The target is holo-[acyl-carrier-protein] synthase.

Target sequence: MVEGVGIDIIEVSRIQKSIEDYGELFKDKVFTREEKAYCSEKPFPYQHYAARFAAKEAFSKATGTGWNDTFSWQEVEVINEASGKPYLRLRGLALKNVGRKRVFLSLSHSGDYVAAVVVIEG

Starting minibinder sequence: MSKVTIEIKDIDAIESLPKKEKRELAELLINVAEMKIEVDKDGTKHLYIYVSDGRIVKFSLKP

Computed backbone of the complex, before any changes:
Amino acid sequence: MVEGVGIDIIEVSRIQKSIEDYGELFKDKVFTREEKAYCSEKPFPYQHYAARFAAKEAFSKATGTGWNDTFSWQEVEVINEASGKPYLRLRGLALKNVGRKRVFLSLSHSGDYVAAVVVIEG
Amino acid sequence: MSKVTIEIKDIDAIESLPKKEKRELAELLINVAEMKIEVDKDGTKHLYIYVSDGRIVKFSLKP
């Protein structure tokens, strides 16, 4: 049973501005410690922060519940395999919302934009 | 042609698709080979999703 599809497109510069304007308050709200470590070690960290933001937004849309109802940003974590392939690691209420369904994540970066596609399929 | 283009003119309209169409869309989107983003002069964003079997799915998002 297919449960949802979520897609988000976001400007890297928008995320850069949020980080510049709000600093650690923004980063600590949205990203896990592991995600911050990963992104900050990259030559171009803002695109990686933006990709994680977009992935989490796409996940929220795919669930159909949004952030207000069930789970926090910290419960949805983007992990990259050694190959570079991204996937979502879920915990807490985000994990309970998905249950036994499969979660697929695709990310792309082009210029100042990133796109994320999340599919939840049961 | 073996290639089929599916266009959705409002990325937020996915939730209102009939269940059968949403399922078919989801099955395409688990097999993404490549995505490209283009932005029009008016700020409209277009996401082109190239599926592994050669089909293309297009989404648009107004600014």

All structures and outcomes described here are computed predictions, and none has been measured.

Trial 1. In which direction, if any, does binding move when the starting binder takes E15N and E27S?

Prediction: Upward, so both edits carry forward. In a binder loop, E15 only grazes target K61 and G64, whereas N15 hydrogen-bonds to the backbone of target K61. A neutral amide can donate a hydrogen bond where a carboxylate cannot, which may explain the gain. Binder position 27, in the helix, has no lasting contact either way, but neither edit is tested alone.

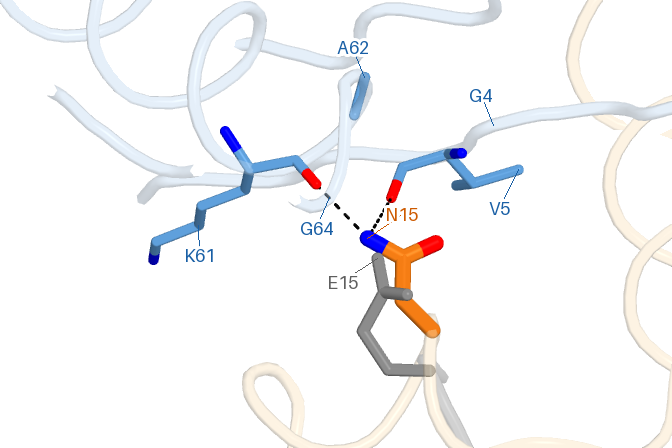
E15N beside target V5, K61 and G64, with the old side chain gray, the new one orange and target residues blue. Throughout, dashed lines are the polar contacts of just the one model drawn; the text counts only contacts that most of the models share.

Trial 2. Is there reason to worry about binding with T5V, I8V and I14V?

Prediction: No, binding seems about the same, and the running best stays. Binder positions 5 and 8 make no steady contact before or after. In the binder loop, I14 rests against target V5 and I7, while the shorter V14 reaches only V5, apparently at little cost.

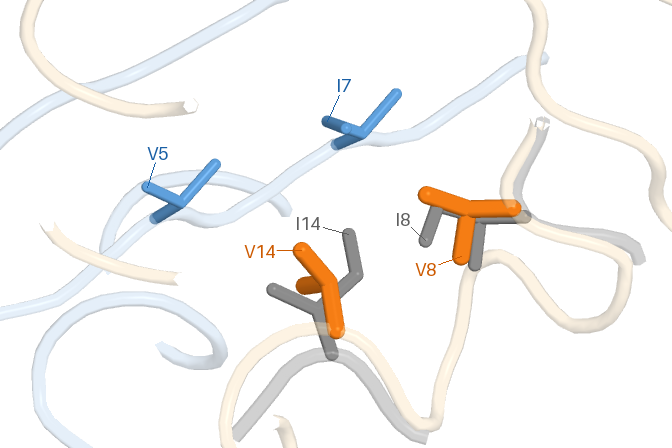
I14V and I8V with target V5 and I7.

Trial 3. Should I37Y with I49E be considered a downgrade from the running best?

Prediction: Yes, a large one, and the edits are dropped. On binder strand 2, I37 nestles among target S110, Y113, V114 and A115. On strand 3, I49 brushes target I7 and V117. The variant cannot be placed reliably, so its contacts are unknown. Tyrosine may crowd the site, or glutamate may bring a charge into nonpolar surroundings.

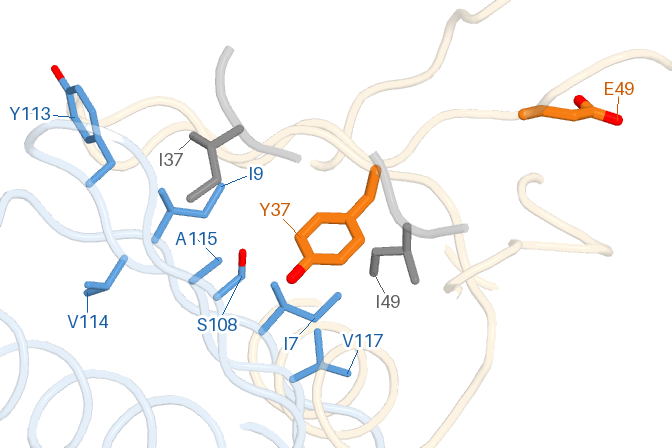
I37Y and I49E laid onto the earlier design's pose, near target I7, Y113, A115 and V117.

Trial 4. What would you expect from K19Q, A26Y and F59W?

Prediction: Expect weaker binding, so the running best stands. In the binder helix, Y26 extends alanine's contact with target E3 to G4 and V5, while position 19 remains peripheral. On strand 4, W59 keeps target I7 and adds I9. However, binder I11 loses target I9, and binder R23 loses target E3. The larger rings may displace their neighbours, so extra contact need not mean a better fit.

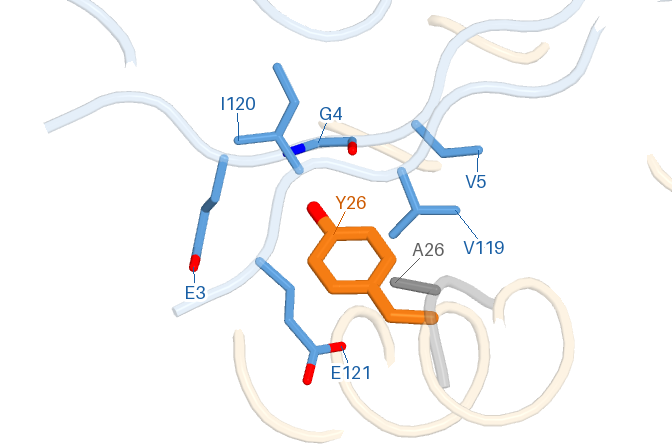
A26Y with target E3, G4, V5 and V119.

Trial 5. Is binding up, down or flat after I14V and K41P?

Prediction: Flat, and neither edit is kept. Binder V14 again holds target V5 and releases I7, while loop position 41 has no steady contact as lysine or proline. Binder K22 gains a hydrogen bond to the backbone of target E3, without evident net benefit.

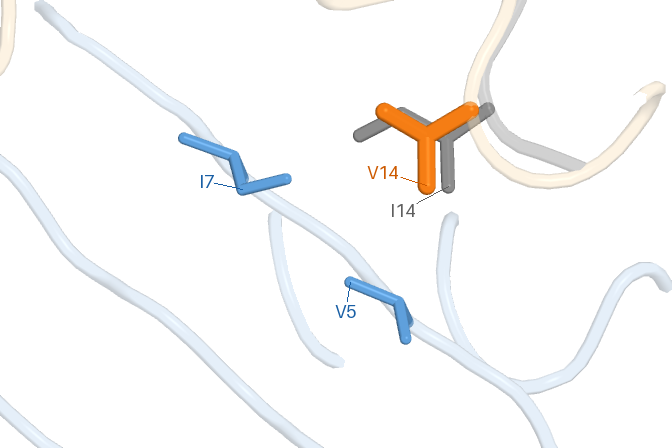
I14V beside target V5 and I7.

Trial 6. Which way, if any, does binding change with I11V, I14V, K22L and K45P?

Prediction: Neither way, so the running best stays. In the binder loop, V11 keeps target I7 but gives up I9, and V14 retains target V5 and I7. In the helix, L22 settles against target V2 and V5, where lysine made only glancing contact. On strand 3, P45 preserves lysine's packing against target I9 and Y113. These nonpolar substitutions appear tolerable together.

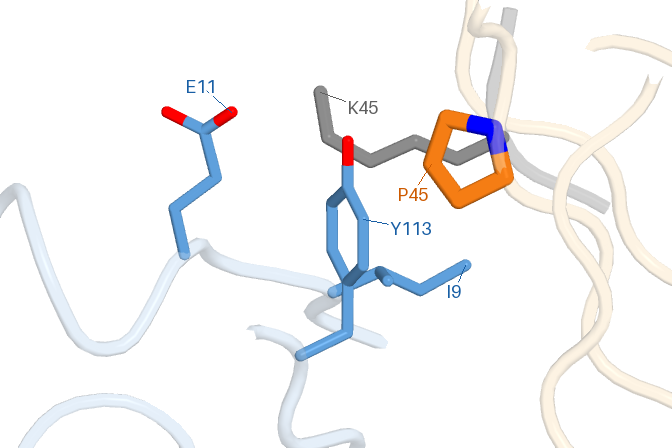
K45P with target I9, E11 and Y113.

Trial 7. Should I14S, I37L and F59L raise any concern about binding?

Prediction: Yes, binding worsens greatly, and the set is discarded. Binder S14 loses the contacts with target V5 and I7, plausibly because serine is too small and polar for them. Binder L37 keeps target Y113 and gains I9 but leaves S110, V114 and A115, suggesting that isoleucine's branching matters here. Binder L59 still meets target I7. The blame cannot be assigned to one edit.

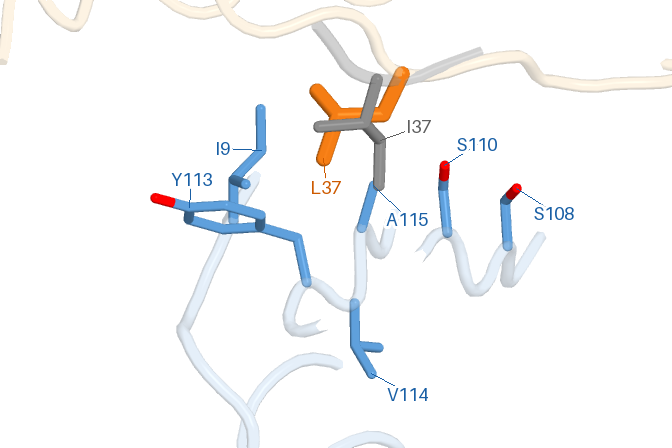
I37L with target I9, S110, Y113, V114 and A115.

Trial 8. Does the variant with I11V, I14V, R23E and L61K count as a downgrade?

Prediction: No, it is an upgrade, and all four edits carry forward. On binder strand 4, L61 hardly reaches target I9. Lysine lies against that residue, hydrogen-bonds to its backbone and forms a salt bridge with target D8, despite nearing the positive charge of the target's own K61. Binder K45 also gains a salt bridge with target E11. These polar pairings may drive the gain, though no edit is isolated. Binder V11 keeps only target I7, binder V14 keeps only target V5, and helix position 23 trades a salt bridge with target E3 for contact with V2.

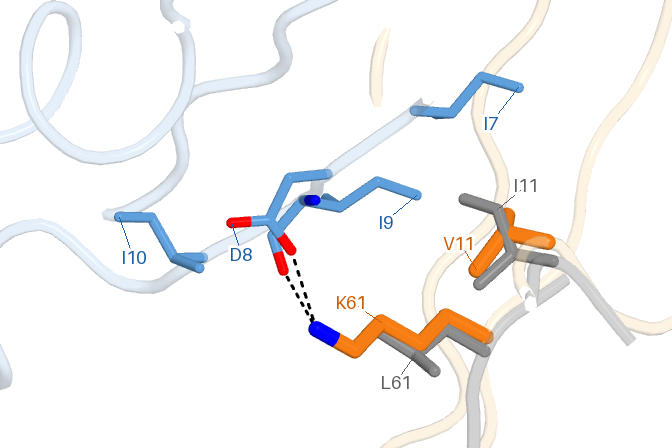
L61K and I11V along target I7, D8, I9 and I10.

Trial 9. What should happen if E23R and K45A are applied?

Prediction: Expect roughly unchanged binding, with no new running best. Binder position 23 moves from target V2 back to E3. Binder A45 retains target Y113 but loses I9 and E11, and binder K61 loses its bridge to target D8. Binder V11 and M35 regain target I9 and V117 respectively, which may compensate.

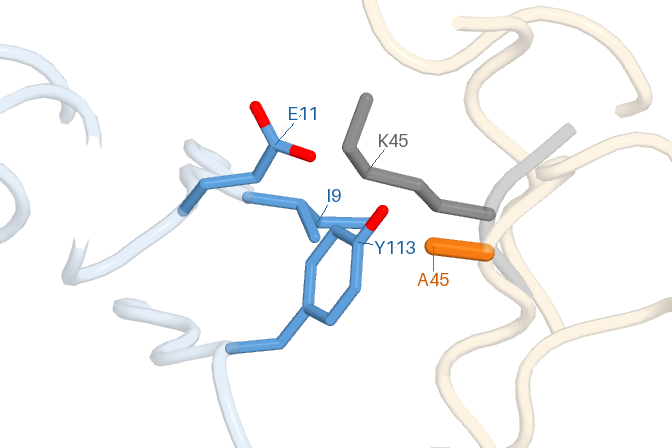
K45A with target I9, E11 and Y113.

Trial 10. Up, down or flat: where does binding go after K45P, H46N and F59L?

Prediction: Flat, so the edits are left behind. Binder P45 still covers target I9 and Y113 but has no charge to pair with E11. Binder position 46 stays unengaged, and L59 contacts target I7 as phenylalanine did. Binder K61 loses its salt bridge and hydrogen bond, so neither seems indispensable in this design.

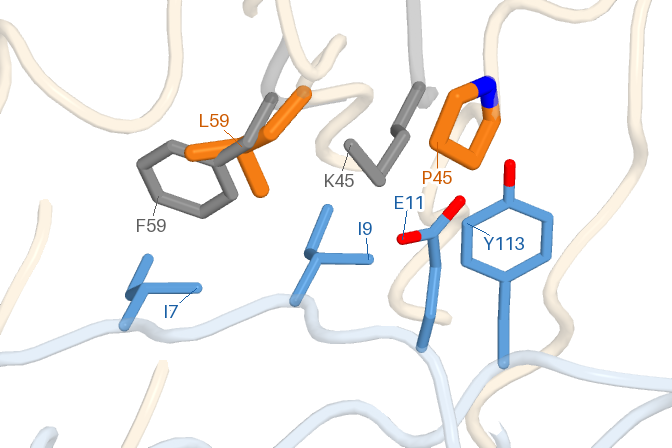
K45P and F59L with target I7, I9, E11 and Y113.

Trial 11. For D12E with K45A, what is the direction of any change in binding?

Prediction: There is no clear change, and the running best holds. In the binder loop, E12 preserves aspartate's salt bridge with target K61, but its longer side chain approaches the negative target D8. Binder A45 again keeps only target Y113. Binder K61 loses both its bridge to target D8 and its closeness to target K61, changes that may offset each other.

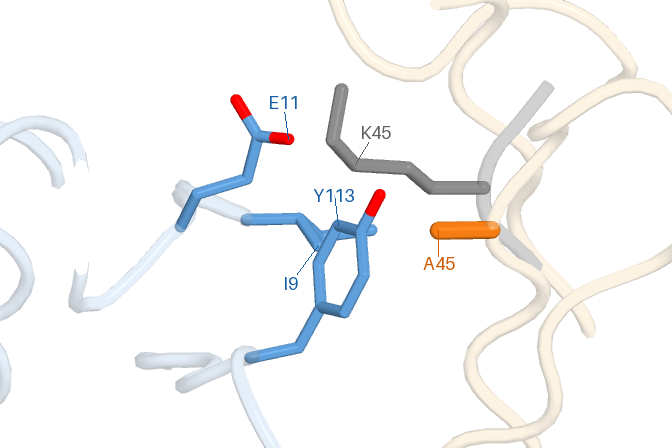
K45A beside target I9, E11 and Y113.

Trial 12. Is binding at risk from N15A, I30Q, L47A and I49H?

Prediction: Yes, it worsens, and the set is dropped. Binder A15 cannot make asparagine's hydrogen bonds to the backbone of target V5 and K61. In the helix, Q30 keeps target F104 but swaps V119 for a hydrogen bond to E121. On strand 3, A47 keeps target I9 but loses A115, and position 49 remains marginal. The binder shifts, and its M35 loses a backbone hydrogen bond to target S108. Removing several anchors together probably lets it slide.

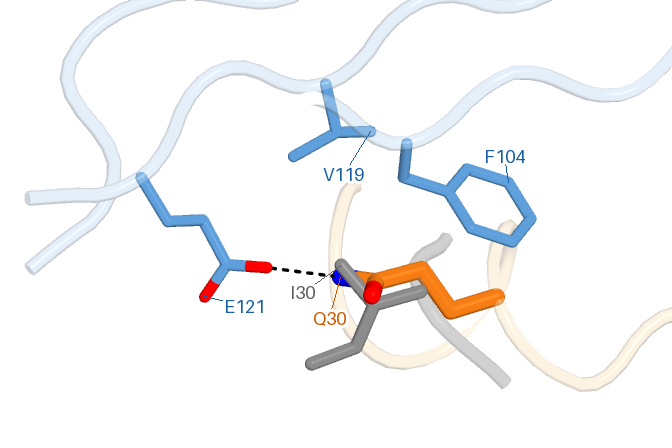
I30Q with target F104, V119 and E121.

Trial 13. Would N15D, I30L, D40E and K45A amount to a downgrade?

Prediction: No, essentially a lateral move, which is not adopted. Binder D15 touches target K61 but lacks asparagine's hydrogen bonds. Binder L30 keeps target F104 and V119 and adds V2 and E121. Position 40 on strand 2 makes no steady contact, and binder A45 again loses target I9 and E11. Added packing may balance the lost polar contacts.

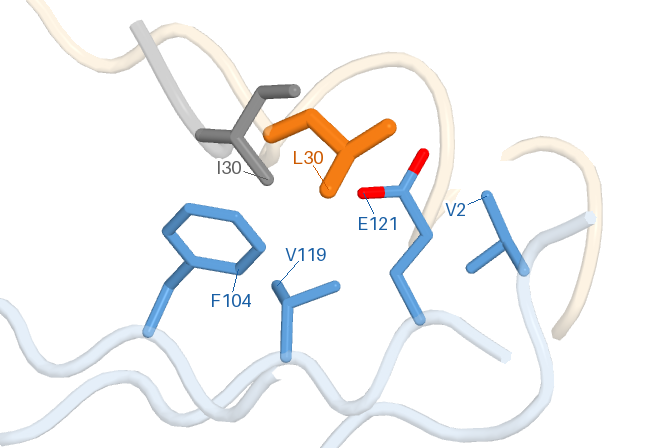
I30L with target V2, F104, V119 and E121.

Trial 14. What would you expect of a binder carrying V11Y, A26F, L29Y and V39W?

Prediction: Expect much weaker binding, so the running best stays. Binder V11, A26, L29 and V39 rest against target I7, V2, V117 and Y113 respectively. With aromatic rings at all four, no dependable bound arrangement emerges. Overcrowding is a reasonable guess, but no single ring can be blamed.

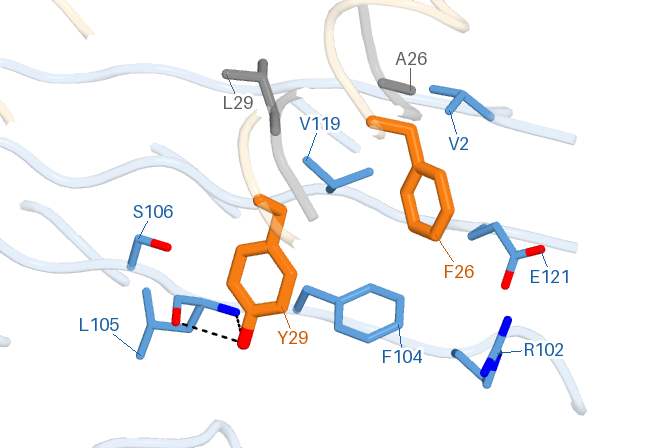
L29Y and A26F near target V2, F104, S106 and V119.

Trial 15. Do V4P, A26V and F59L leave binding up, down or flat?

Prediction: Up, and all three carry forward. In the binder helix, A26 touches target V2, whereas V26 lies against target V119 and E121. Binder L59 retains target I7, and loop position 4 has no steady contact. Binder M35 regains target V117, while binder L47 and K61 stop packing against target I9. A modest nonpolar enlargement at 26 may seat the helix better, although it is not tested alone.

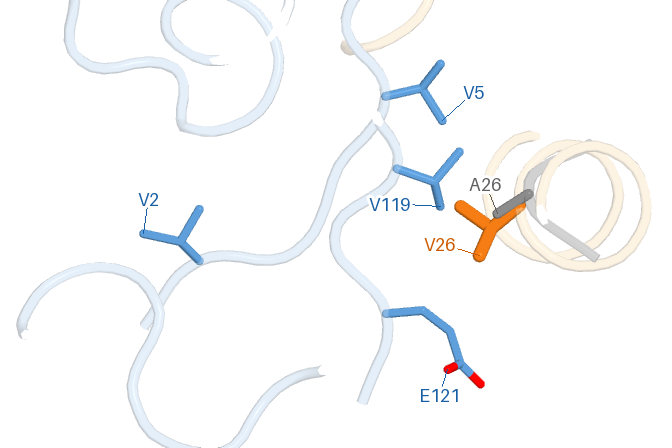
A26V with target V2, V5, V119 and E121.

Trial 16. In which direction, if any, do K22L and K45P move binding?

Prediction: Downward, so neither is kept. Binder L22 replaces a faint contact with target E3 by packing against V5. Binder P45 holds target I9 and Y113 but forfeits the E11 salt bridge, and binder K61 loses its bridge to target D8. Both edits are tolerated in trial 6, so these bridges may matter more in the present design. The contacts do not show why.

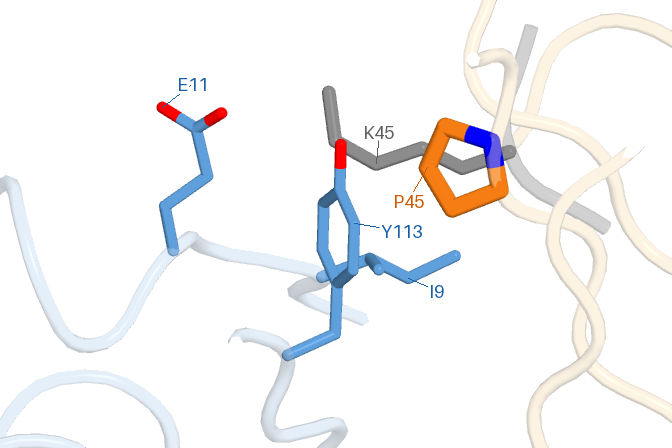
K45P near target I9, E11 and Y113.

Trial 17. Are I30R, V32I and M35L cause for concern?

Prediction: Yes, binding worsens, and the running best stands. Binder R30 keeps target F104 and forms a salt bridge with E121, but it loses V119 and nears the positive target R102. Binder loop position 32 moves from target S106 to V117. On strand 2, L35 preserves methionine's contacts. A charge in place of hydrophobic packing at 30 is a plausible, unconfirmed cause.

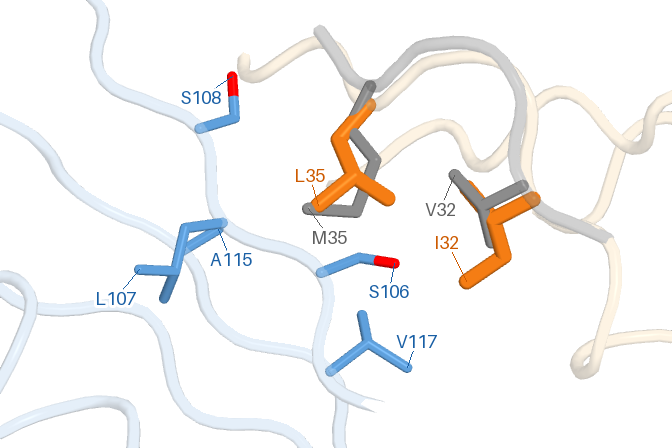
M35L and V32I with target S106, L107, S108 and V117.

Trial 18. Is I30L with K45P a downgrade from the running best?

Prediction: Yes, and the pair is dropped. Binder L30 retains target F104 and V119 and adds E121. Binder P45 keeps target I9 and Y113, but the salt bridges to target E11 and D8 vanish again. The parallel with trial 16 points toward K45P without proving it.

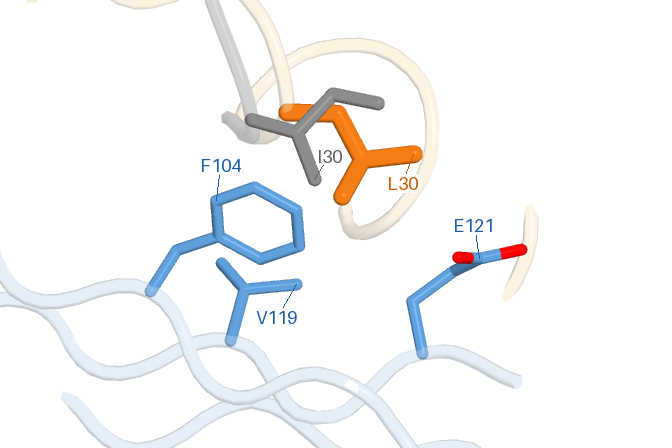
I30L beside target F104, V119 and E121.

The overall best is the design from trial 15, predicted to bind far better than the start and with a confidently modelled interface. It carries V4P, I11V, I14V, E15N, R23E, A26V, E27S, F59L and L61K.

Final sequence: MSKPTIEIKDVDAVNSLPKKEKEELVSLLINVAEMKIEVDKDGTKHLYIYVSDGRIVKLSKKP

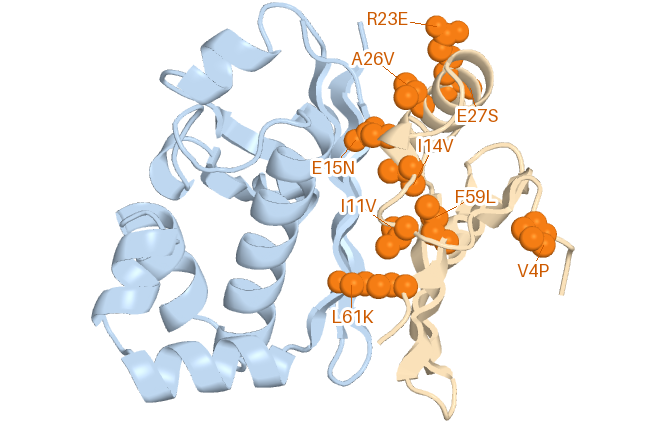
The whole final complex, with the target pale blue, the binder pale orange and side chains that differ from the start as orange spheres.

For this target, the predictions favor moderately sized nonpolar side chains laid across its strands. Binder M35 covers target S106 to S108 and V117, with a backbone hydrogen bond to S108. Binder I37 fits among target S110 and Y113 to A115, supported by binder V39 and L47. From the helix, V26, L29 and I30 gather around target V119, while binder V11, V14 and L59 cover target V5 and I7.

Around this core, they favor polar groups with specific partners: binder N15 for the backbone of target V5 and K61, an acid at binder 12 for target K61, and lysines at binder 45 and 61 for target E11 and D8. Binder K45 is replaceable in earlier designs but looks worth keeping in the final one.

Because the edits come in groups, the cautions are inferences. The predictions argue against adding several bulky aromatics, replacing isoleucine at binder 37, and putting polar or charged side chains at binder 14, 30 or 49.